Student: The target is a DUF4430 domain-containing protein from Percomorphaceae, with this sequence: MALRTSALLSVGFFLLLTCGALTDTDEGSLSIKLSVENEQSNEPLKSYSSSVVKGGVLLGALRRLHDAQHDFKFTVKEDPNFGLFLESVNGVAGNKDEKTYWEILSESSGEFNRLDVGIGCYMPKADEHIVLRYTTWSPQQ

The starting minibinder is: MSEYLISAEKIIKFFKTADFGEIQQNLGIFPKVLLSIDFMSKESKKELLKIIEERIKKAEEEGLKGSPVYEALLKVKEQIEKTL

Structure prediction before any mutation:
């Protein structure tokens, strides 16, 4: 059956190429440390472990943590052009009247750096320490 | 890669509606905003300038002078005025 043989060779060849490529992309996740800090309270820093797939974004780590830890909760506000905004963490929301919001930082060796993009775009590095800090948007606070 | 630019309509809507916390959480997009302003029509730039001036005044009233969000708003205003 020449037609049947030709079809099998085409399908088999295509599947082998795509399957090989797909299997190379599932080899791991990157571990991250995530801490929640509230500058407006005396509560101690709360730290968690989470992960992202390689090439994944911080939102994925937050979702995995939410699925794994019943005491971790978060909400986001969608901006179709500027990405997702982290609105609340563990039941504490940004408040316009109090001028508070969730600042997102990367900490290394005691140095804190604000992330340049939101949780929907930031790709963590292996073993990165991400800090979610409830703070005010005024440095004169 | 012009597809990295943000449309005038989207920039205008963002500055009309976002609170200062939302702006400050996403300051990293501002280089792209500044680049996008260069490609806006004069009419869109004039509309955005009014909005930015209102946001700067509001930030001053809220005591935000010197904050990262305030400095970013000043840079947006400056970019509009240079290219208007």
């Amino acid at each position: 059956m020449a037609l049947r043989t030709s079809a099998l060779l085409s399908v088999g060849f295509f599947l082998l190429l795509t399957c090989g490529a797909l299997t190379d992309t599932d080899e791991g996740s990157l571990s991250i440390k995530l801490s929640v800090e509230n500058e407006q309270s005396n509560e101690p820093l709360k730290s968690y472990s989470s992960s992202v797939v390689k090439g994944g974004v911080l939102l994925g780590a937050l979702r995995r943590l939410h699925d794994a830890q019943h005491d971790f909760k978060f909400t986001v506000k969608e901006d179709p052009n500027f990405g997702l905004f982290l609105e609340s963490v563990n039941g504490v929301a940004g408040n316009k009247d109090e001028k508070t919001y969730w600042e997102i930082l990367s900490e290394s060796s005691g140095e804190f750096n604000r992330l340049d993009v939101g949780i929907g775009c930031y790709m963590p590095k292996a073993d990165e320490h991400i800090v979610l800090r409830y703070t005010t948007w005024s440095p004169q606070q | 890669m012009s597809e990295y630019l943000i449309s005038a309509e989207k920039i205008i809507k963002f500055f009309k509606t976002a609170d200062f916390g939302e702006i400050q959480q996403n300051l990293g997009i501002f280089p792209k905003v500044l680049l996008s302003i260069d490609f806006m029509s004069k009419e869109s730039k004039k509309e955005l300038l009014k909005i930015i001036e209102e946001r700067i005044k509001k930030a001053e009233e809220e005591g935000l002078k010197g904050s990262p969000v305030y400095e970013a708003l000043l840079k947006v205003k400056e970019q509009i005025e240079k290219t208007l």

Tutor: Every structure and binding effect we discuss is computed rather than measured.

Student: What happens with L27I and K58R in the binder?

Tutor: L27 only grazes the target's D116, and K58 has no stable contact. Predicted binding is essentially unchanged, so the starting design remains the parent sequence. I27 packs against D116 and the binder's Q24 reaches the target's R114, with no evident benefit. R58 stays off the interface.

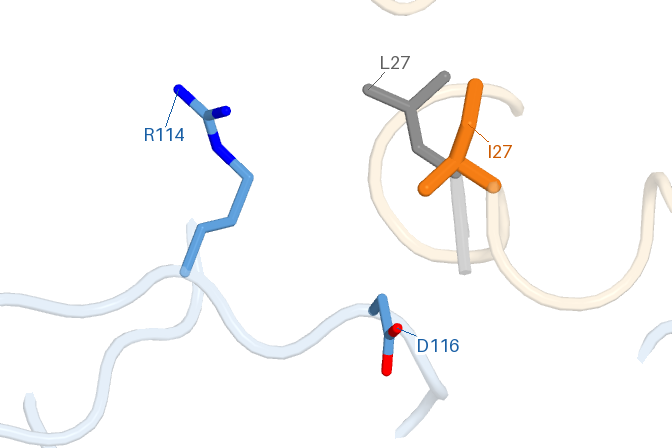
L27I near the target's R114 and D116, with the old side chain gray, the new one orange and target residues blue. Each close-up shows one of several predicted models, with close polar atoms joined by dashes; the description keeps to bonds found in a majority of the models.

Student: What about Q25H, L27V and S67A?

Tutor: Q25 packs against the target's F85, L86 and I104 and hydrogen-bonds to the backbone of L86 and W102. L27 brushes D116, and S67 has no lasting contact. This variant is predicted to bind far worse, with no reliable placement on the target. Histidine may be unable to reproduce glutamine's hydrogen bonds, though the substitutions aren't tested separately.

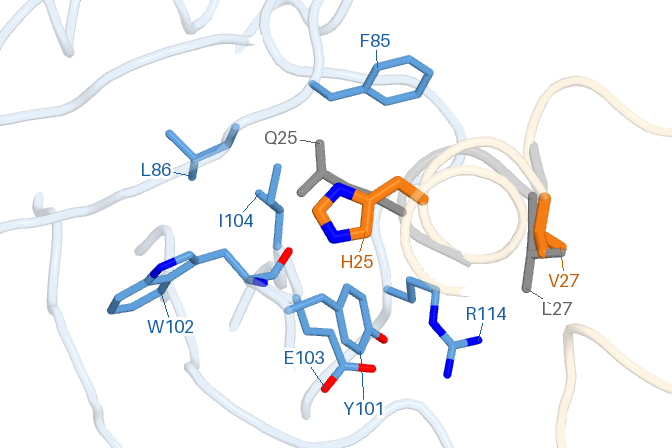
Q25H and L27V overlaid on the parent's pose, near target residues including F85, L86, W102 and I104.

Student: And F20L alone?

Tutor: F20, in the binder's second helix, lies against the target's W137. The substitution is expected to hurt, and the binder's position becomes uncertain. Leucine is hydrophobic too, but probably cannot match a flat aromatic ring against tryptophan.

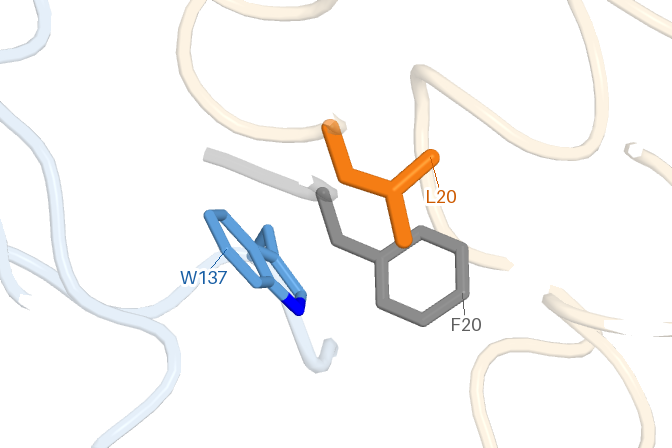
F20L beside the target's W137.

Student: How does the charge reversal E62R fare?

Tutor: E62, in the fourth helix, touches the target's K99. Predicted binding is much weaker, and no convincing pose emerges. Arginine puts a positive charge beside a lysine, so repulsion is a likely cause.

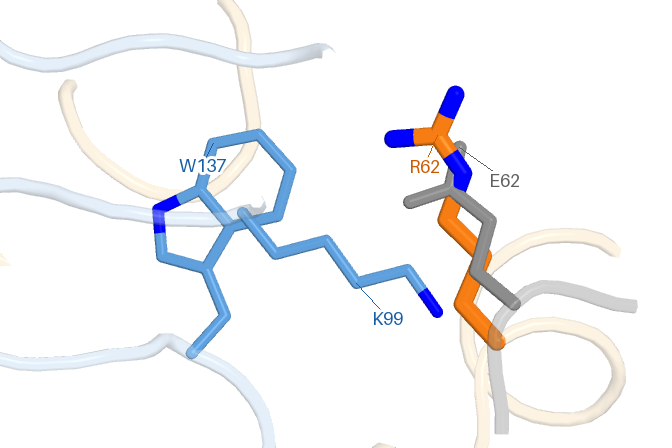
E62R with the target's K99 and W137.

Student: What do I23L and Q24F do?

Tutor: Both are in the second helix, where I23 makes no steady contact and Q24 touches the target's Y101. This variant is predicted to bind far better and becomes the parent sequence. F24 packs against Y101, R114 and W137, a patch whose aromatic rings and flat guanidinium group plausibly suit phenylalanine. The binder's N26 also gains a hydrogen bond to the target's F82 backbone and packs against G118. L23 stays off the target, but could contribute by shaping the helix.

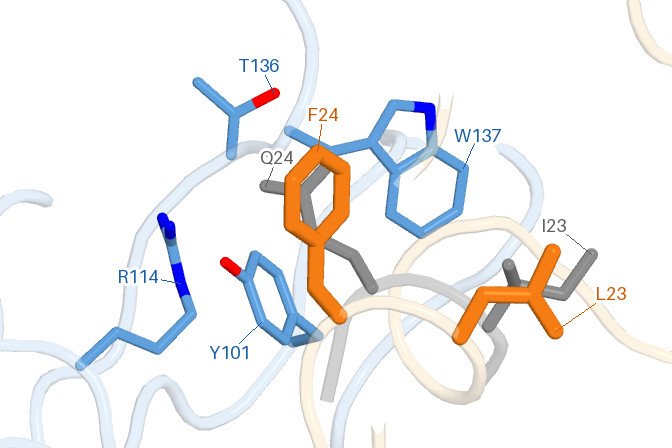
Q24F and I23L near the target's Y101, R114, T136 and W137.

Student: Suppose we make F14W, F24Y and I29L.

Tutor: F14 rests on the target's F82 and F85, F24 on Y101, R114 and W137, and I29 on F82. The result is a much poorer predicted binder, so the parent sequence stands. W14 loses F85, Y24 loses R114, and L29 keeps F82. The binder's N26 also loses its hydrogen bonds to the target backbone. These conservative substitutions may together upset a close fit.

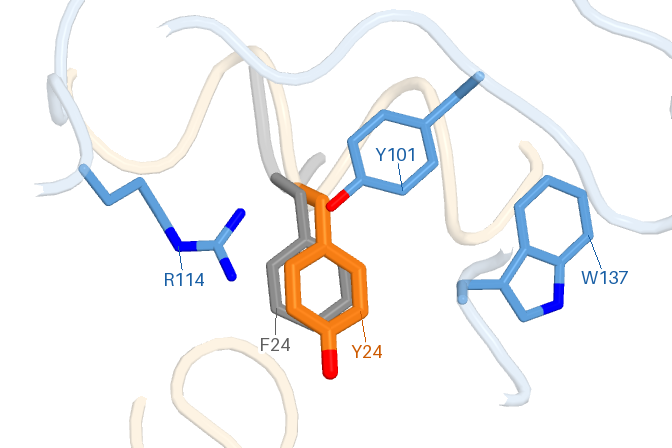
F24Y among the target's Y101, R114 and W137.

Student: What about N26L, I29W and K32N?

Tutor: N26, in a loop, hydrogen-bonds to the backbone of the target's F82 and G118. I29 packs on F82, and K32 skims N81. Together the substitutions are expected to hurt badly. L26 touches F82 and F85, W29 still meets F82, and N32 makes no stable contact. Leucine's side chain cannot hydrogen-bond, which may explain part of the loss, and tryptophan may crowd its neighbours.

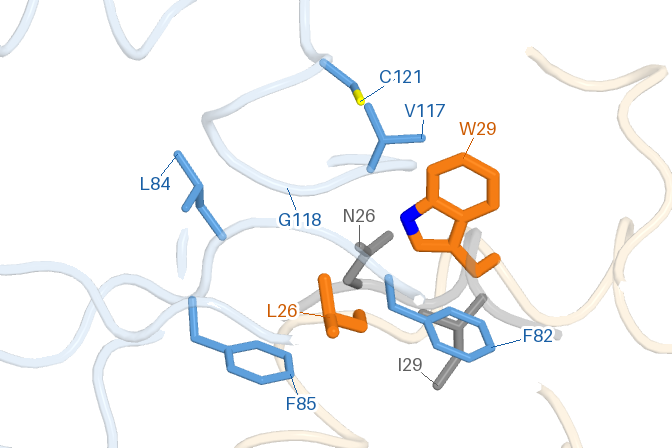
N26L and I29W near target residues including F82, F85 and G118.

Student: What does adding a methyl group with G21A do?

Tutor: G21, in the second helix, has only glancing contact with the target's Y101 and W137. Predicted binding is weaker. A21 packs against F85 and W137, but the binder's I6, F14 and D19 lose contact with the target's N81, F85 and W137, respectively. Even a methyl group seems to push the surfaces out of alignment.

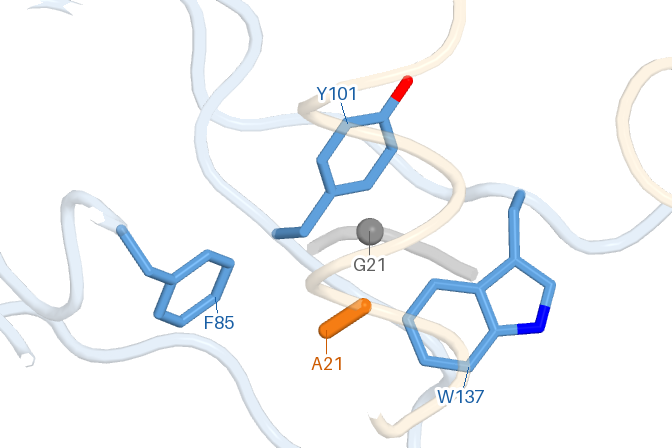
G21A with the target's F85, Y101 and W137.

Student: And D19S?

Tutor: D19 sits in the loop before the second helix, against the target's K96 and W137. This variant is a better predicted binder, so S19 joins the parent sequence. Serine keeps both contacts, while the binder's T17 backbone gains a hydrogen bond to K96 and Q25 forms a backbone hydrogen bond with the target's G118. Although aspartate looks like a natural partner for lysine, a smaller, neutral residue may let the loop settle more closely.

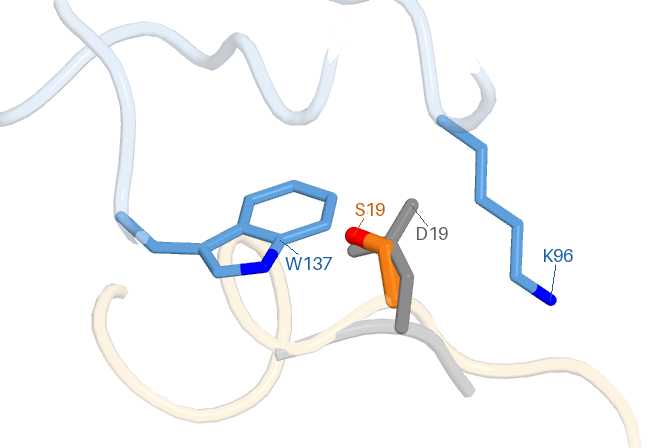
D19S beside the target's K96 and W137.

Student: How about F20P with L27A?

Tutor: F20 packs on the target's W137, and L27 shares a backbone hydrogen bond with D116. The pair is predicted to bind much worse. P20 still touches W137, but A27 hardly reaches D116, and the binder's Q25 loses the target's Y101 and G118. Losing the aromatic ring is a plausible cause, as with F20L, though alanine may share the blame.

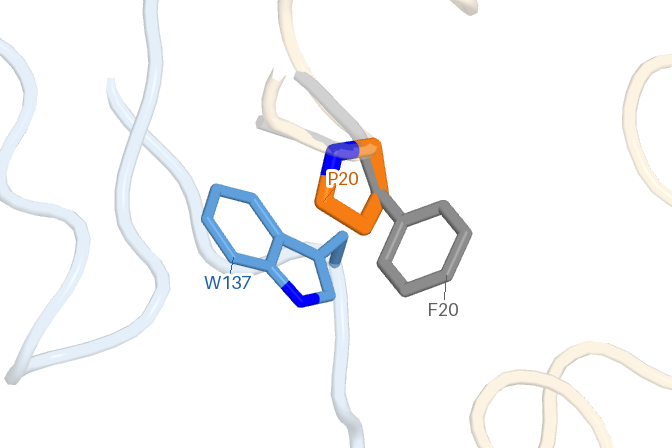
F20P next to the target's W137.

Student: What happens with G21E?

Tutor: G21 lies just within reach of the target's Y101 and W137. Glutamate is expected to hurt greatly. It presses against F85, G94 and W137, the binder shifts, and its T17 and S19 both lose the target's K96. Together with G21A, this suggests there is little room for a side chain.

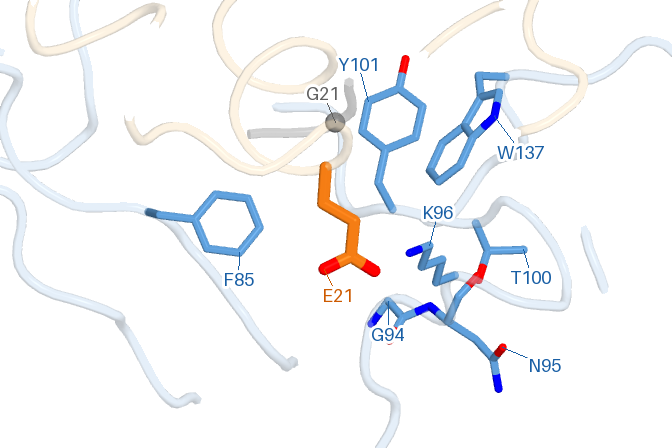
G21E amid target residues including F85, G94, K96 and W137.

Student: What about A18V, F24H and I51V?

Tutor: A18 grazes the target's K96, F24 contacts Y101, R114 and W137, and I51 is off the interface. This variant is predicted to bind about as well as the parent sequence, which stays. The valines change no contacts of their own, while H24 keeps only Y101. The contacts don't explain this tolerance, but it cautions against treating all of F24's partners as essential.

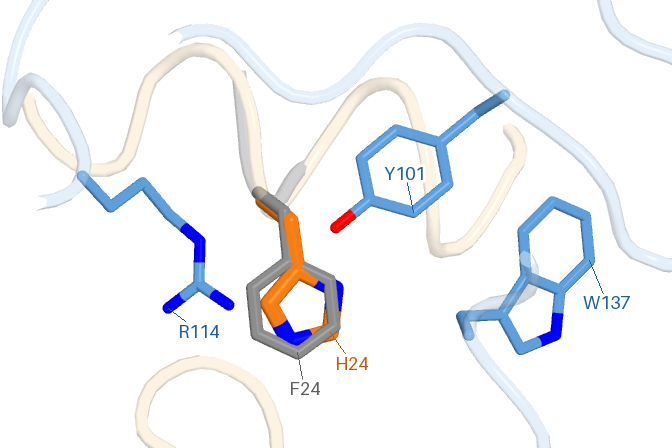
F24H with the target's Y101, R114 and W137.

Student: And S19D combined with F20L?

Tutor: S19 touches the target's K96 and W137, and F20 packs on W137. Predicted binding is far weaker. L20 keeps W137, but D19 only brushes K96, and the hydrogen bonds from the binder's T17 to K96 and Q25 to G118 disappear. This agrees with the single substitutions, which favored serine at 19 and phenylalanine at 20.

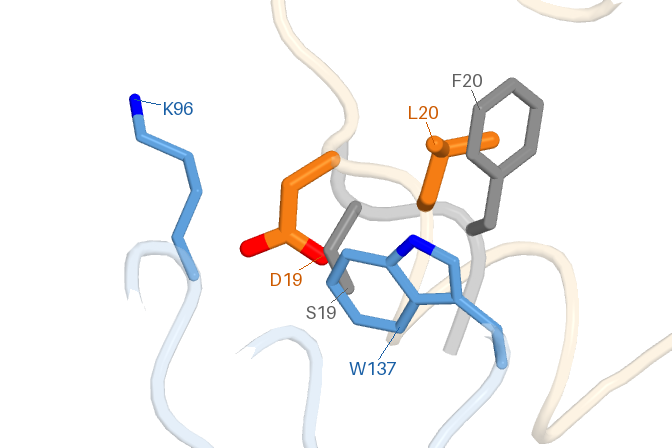
S19D and F20L near the target's K96 and W137.

Student: What do E22W and E62Y do?

Tutor: E22 forms a salt bridge with the target's K77 and packs on F85. E62 forms one with K99 and hydrogen-bonds to W137 and, through its backbone, S138. This is a far poorer predicted binder, and it adopts a different pose. W22 lies against the target's D79, F82, F85 and V117, while the Y62 backbone bonds to K96. The two salt bridges probably help orient the binder, and both are gone.

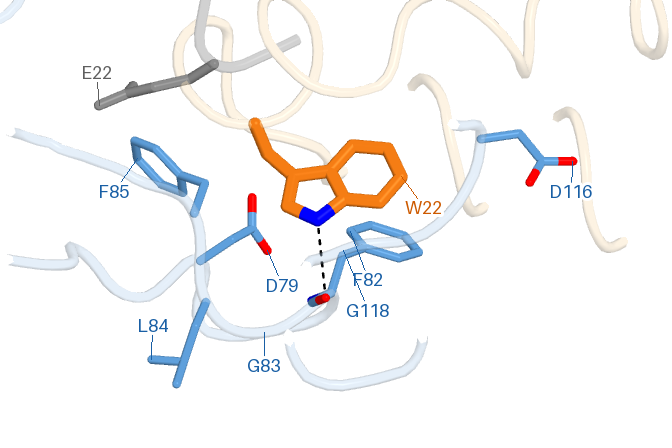
E22W near target residues including D79, F82 and F85.

Student: How do I12L and I29H fare?

Tutor: I12 has no steady target contact, while I29, in the third helix, packs on the target's F82. The variant is predicted to bind far worse. L12 stays off the interface and H29 still touches F82, but the binder's F14 loses the target's F85 and N26 loses its hydrogen bond to F82. A polar ring may fit this hydrophobic cluster poorly, though I12L could also disturb the fold.

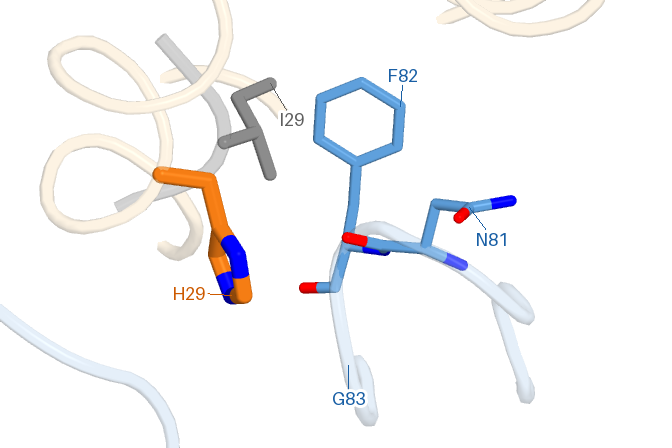
I29H beside the target's N81, F82 and G83.

Student: What about S7P?

Tutor: S7 is in a loop near the binder's N-terminus, with no stable target contact. Predicted binding hardly moves, and the parent sequence is retained. P7 just brushes the target's N81, so this peripheral site seems to tolerate proline.

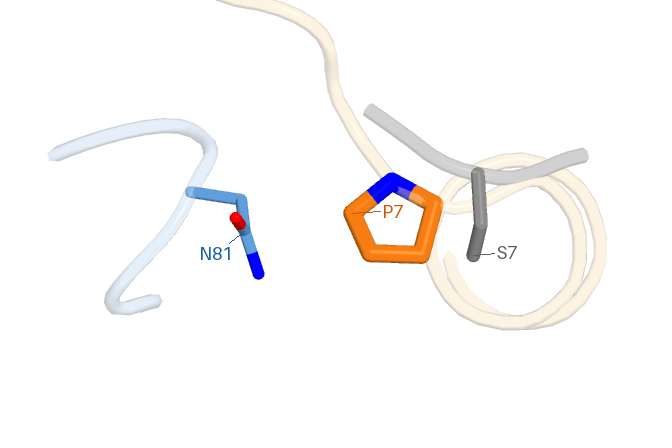
S7P near the target's N81.

Student: And K16E, L27I and E62W?

Tutor: K16 grazes the target's K96, L27 has its backbone bond to D116, and E62 engages K99, W137 and S138. The combination is expected to hurt. E16 makes no steady contact, and I27 packs on D116. W62 touches all of glutamate's partners but lacks the salt bridge and the hydrogen bond to W137. L27I was tolerated earlier, so those losses are a likelier cause, although K16E may contribute.

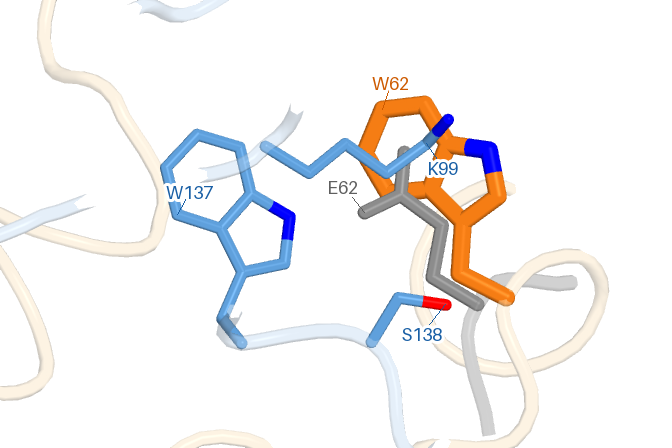
E62W with the target's K99, W137 and S138.

Student: What happens with E3S, S7P and L27P?

Tutor: E3 and S7 have no lasting target contacts, and L27, at the start of the third helix, has its backbone bond to the target's D116. Predicted binding is stronger, and all three substitutions enter the parent sequence. P27 packs on D116, P7 brushes N81, and S3 stays clear. The binder's K10 gains the target's N81 and N26 gains F85, while Q25 loses F85 and G118. Proline often suits a helix's first turn and may stiffen this one. S7P alone made little difference, but the roles of L27P and E3S remain unseparated.

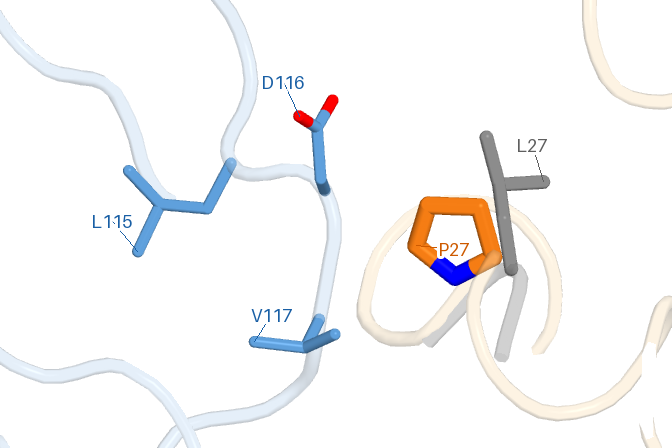
L27P next to the target's L115, D116 and V117.

Student: How about F20I, Q25E and I29M?

Tutor: F20 packs on the target's W137 and I29 on F82. Q25 hydrogen-bonds to the backbone of L86 and W102 and touches Y101 and I104. The variant is a much poorer predicted binder, with no dependable pose. Glutamate lacks glutamine's hydrogen-bond donor and could bury a charge, while isoleucine removes the ring facing W137. Any of the substitutions could contribute.

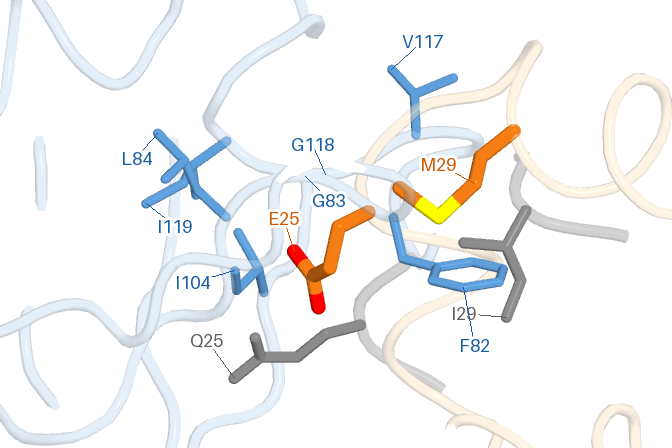
Q25E and I29M overlaid on the parent's pose, near target residues including F82, I104 and G118.

Student: Which design comes out best overall?

Tutor: The one carrying E3S, S7P, D19S, I23L, Q24F and L27P. It is predicted to bind far better than the starting design, and its interface is modelled with confidence. Its sequence is: MSSYLIPAEKIIKFFKTASFGELFQNPGIFPKVLLSIDFMSKESKKELLKIIEERIKKAEEEGLKGSPVYEALLKVKEQIEKTL

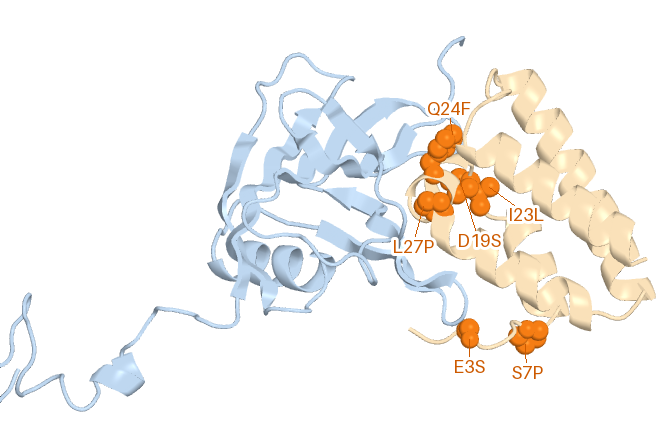
The final complex, with the target pale blue, the binder pale orange and side chains that differ from the start as orange spheres.

Student: So what does this target want from a binder?

Tutor: The predictions favor hydrophobic packing on the target's exposed aromatic residues. The binder's F20 and L64 meet W137, its I6, F14 and I29 gather around F82, and its F24 lies against Y101, R114 and W137. Histidine at 24 is tolerated in one combination.

They also favor well-placed polar groups: the amides of the binder's Q25 and N26 bonding to the target backbone, and its E22 and E62 opposite the target's K77 and K99. Much of that evidence comes from combined substitutions. Serine is preferred to aspartate at binder position 19, glycine suits 21, and proline fits at 27, where neighbouring G28 bonds to the target's D116 backbone.

The predictions argue against adding a side chain at 21, removing the ring at 20 or putting a positive charge at 62. Trading the polar anchors for hydrophobic bulk also looks unfavorable, even when the new residue touches more of the target.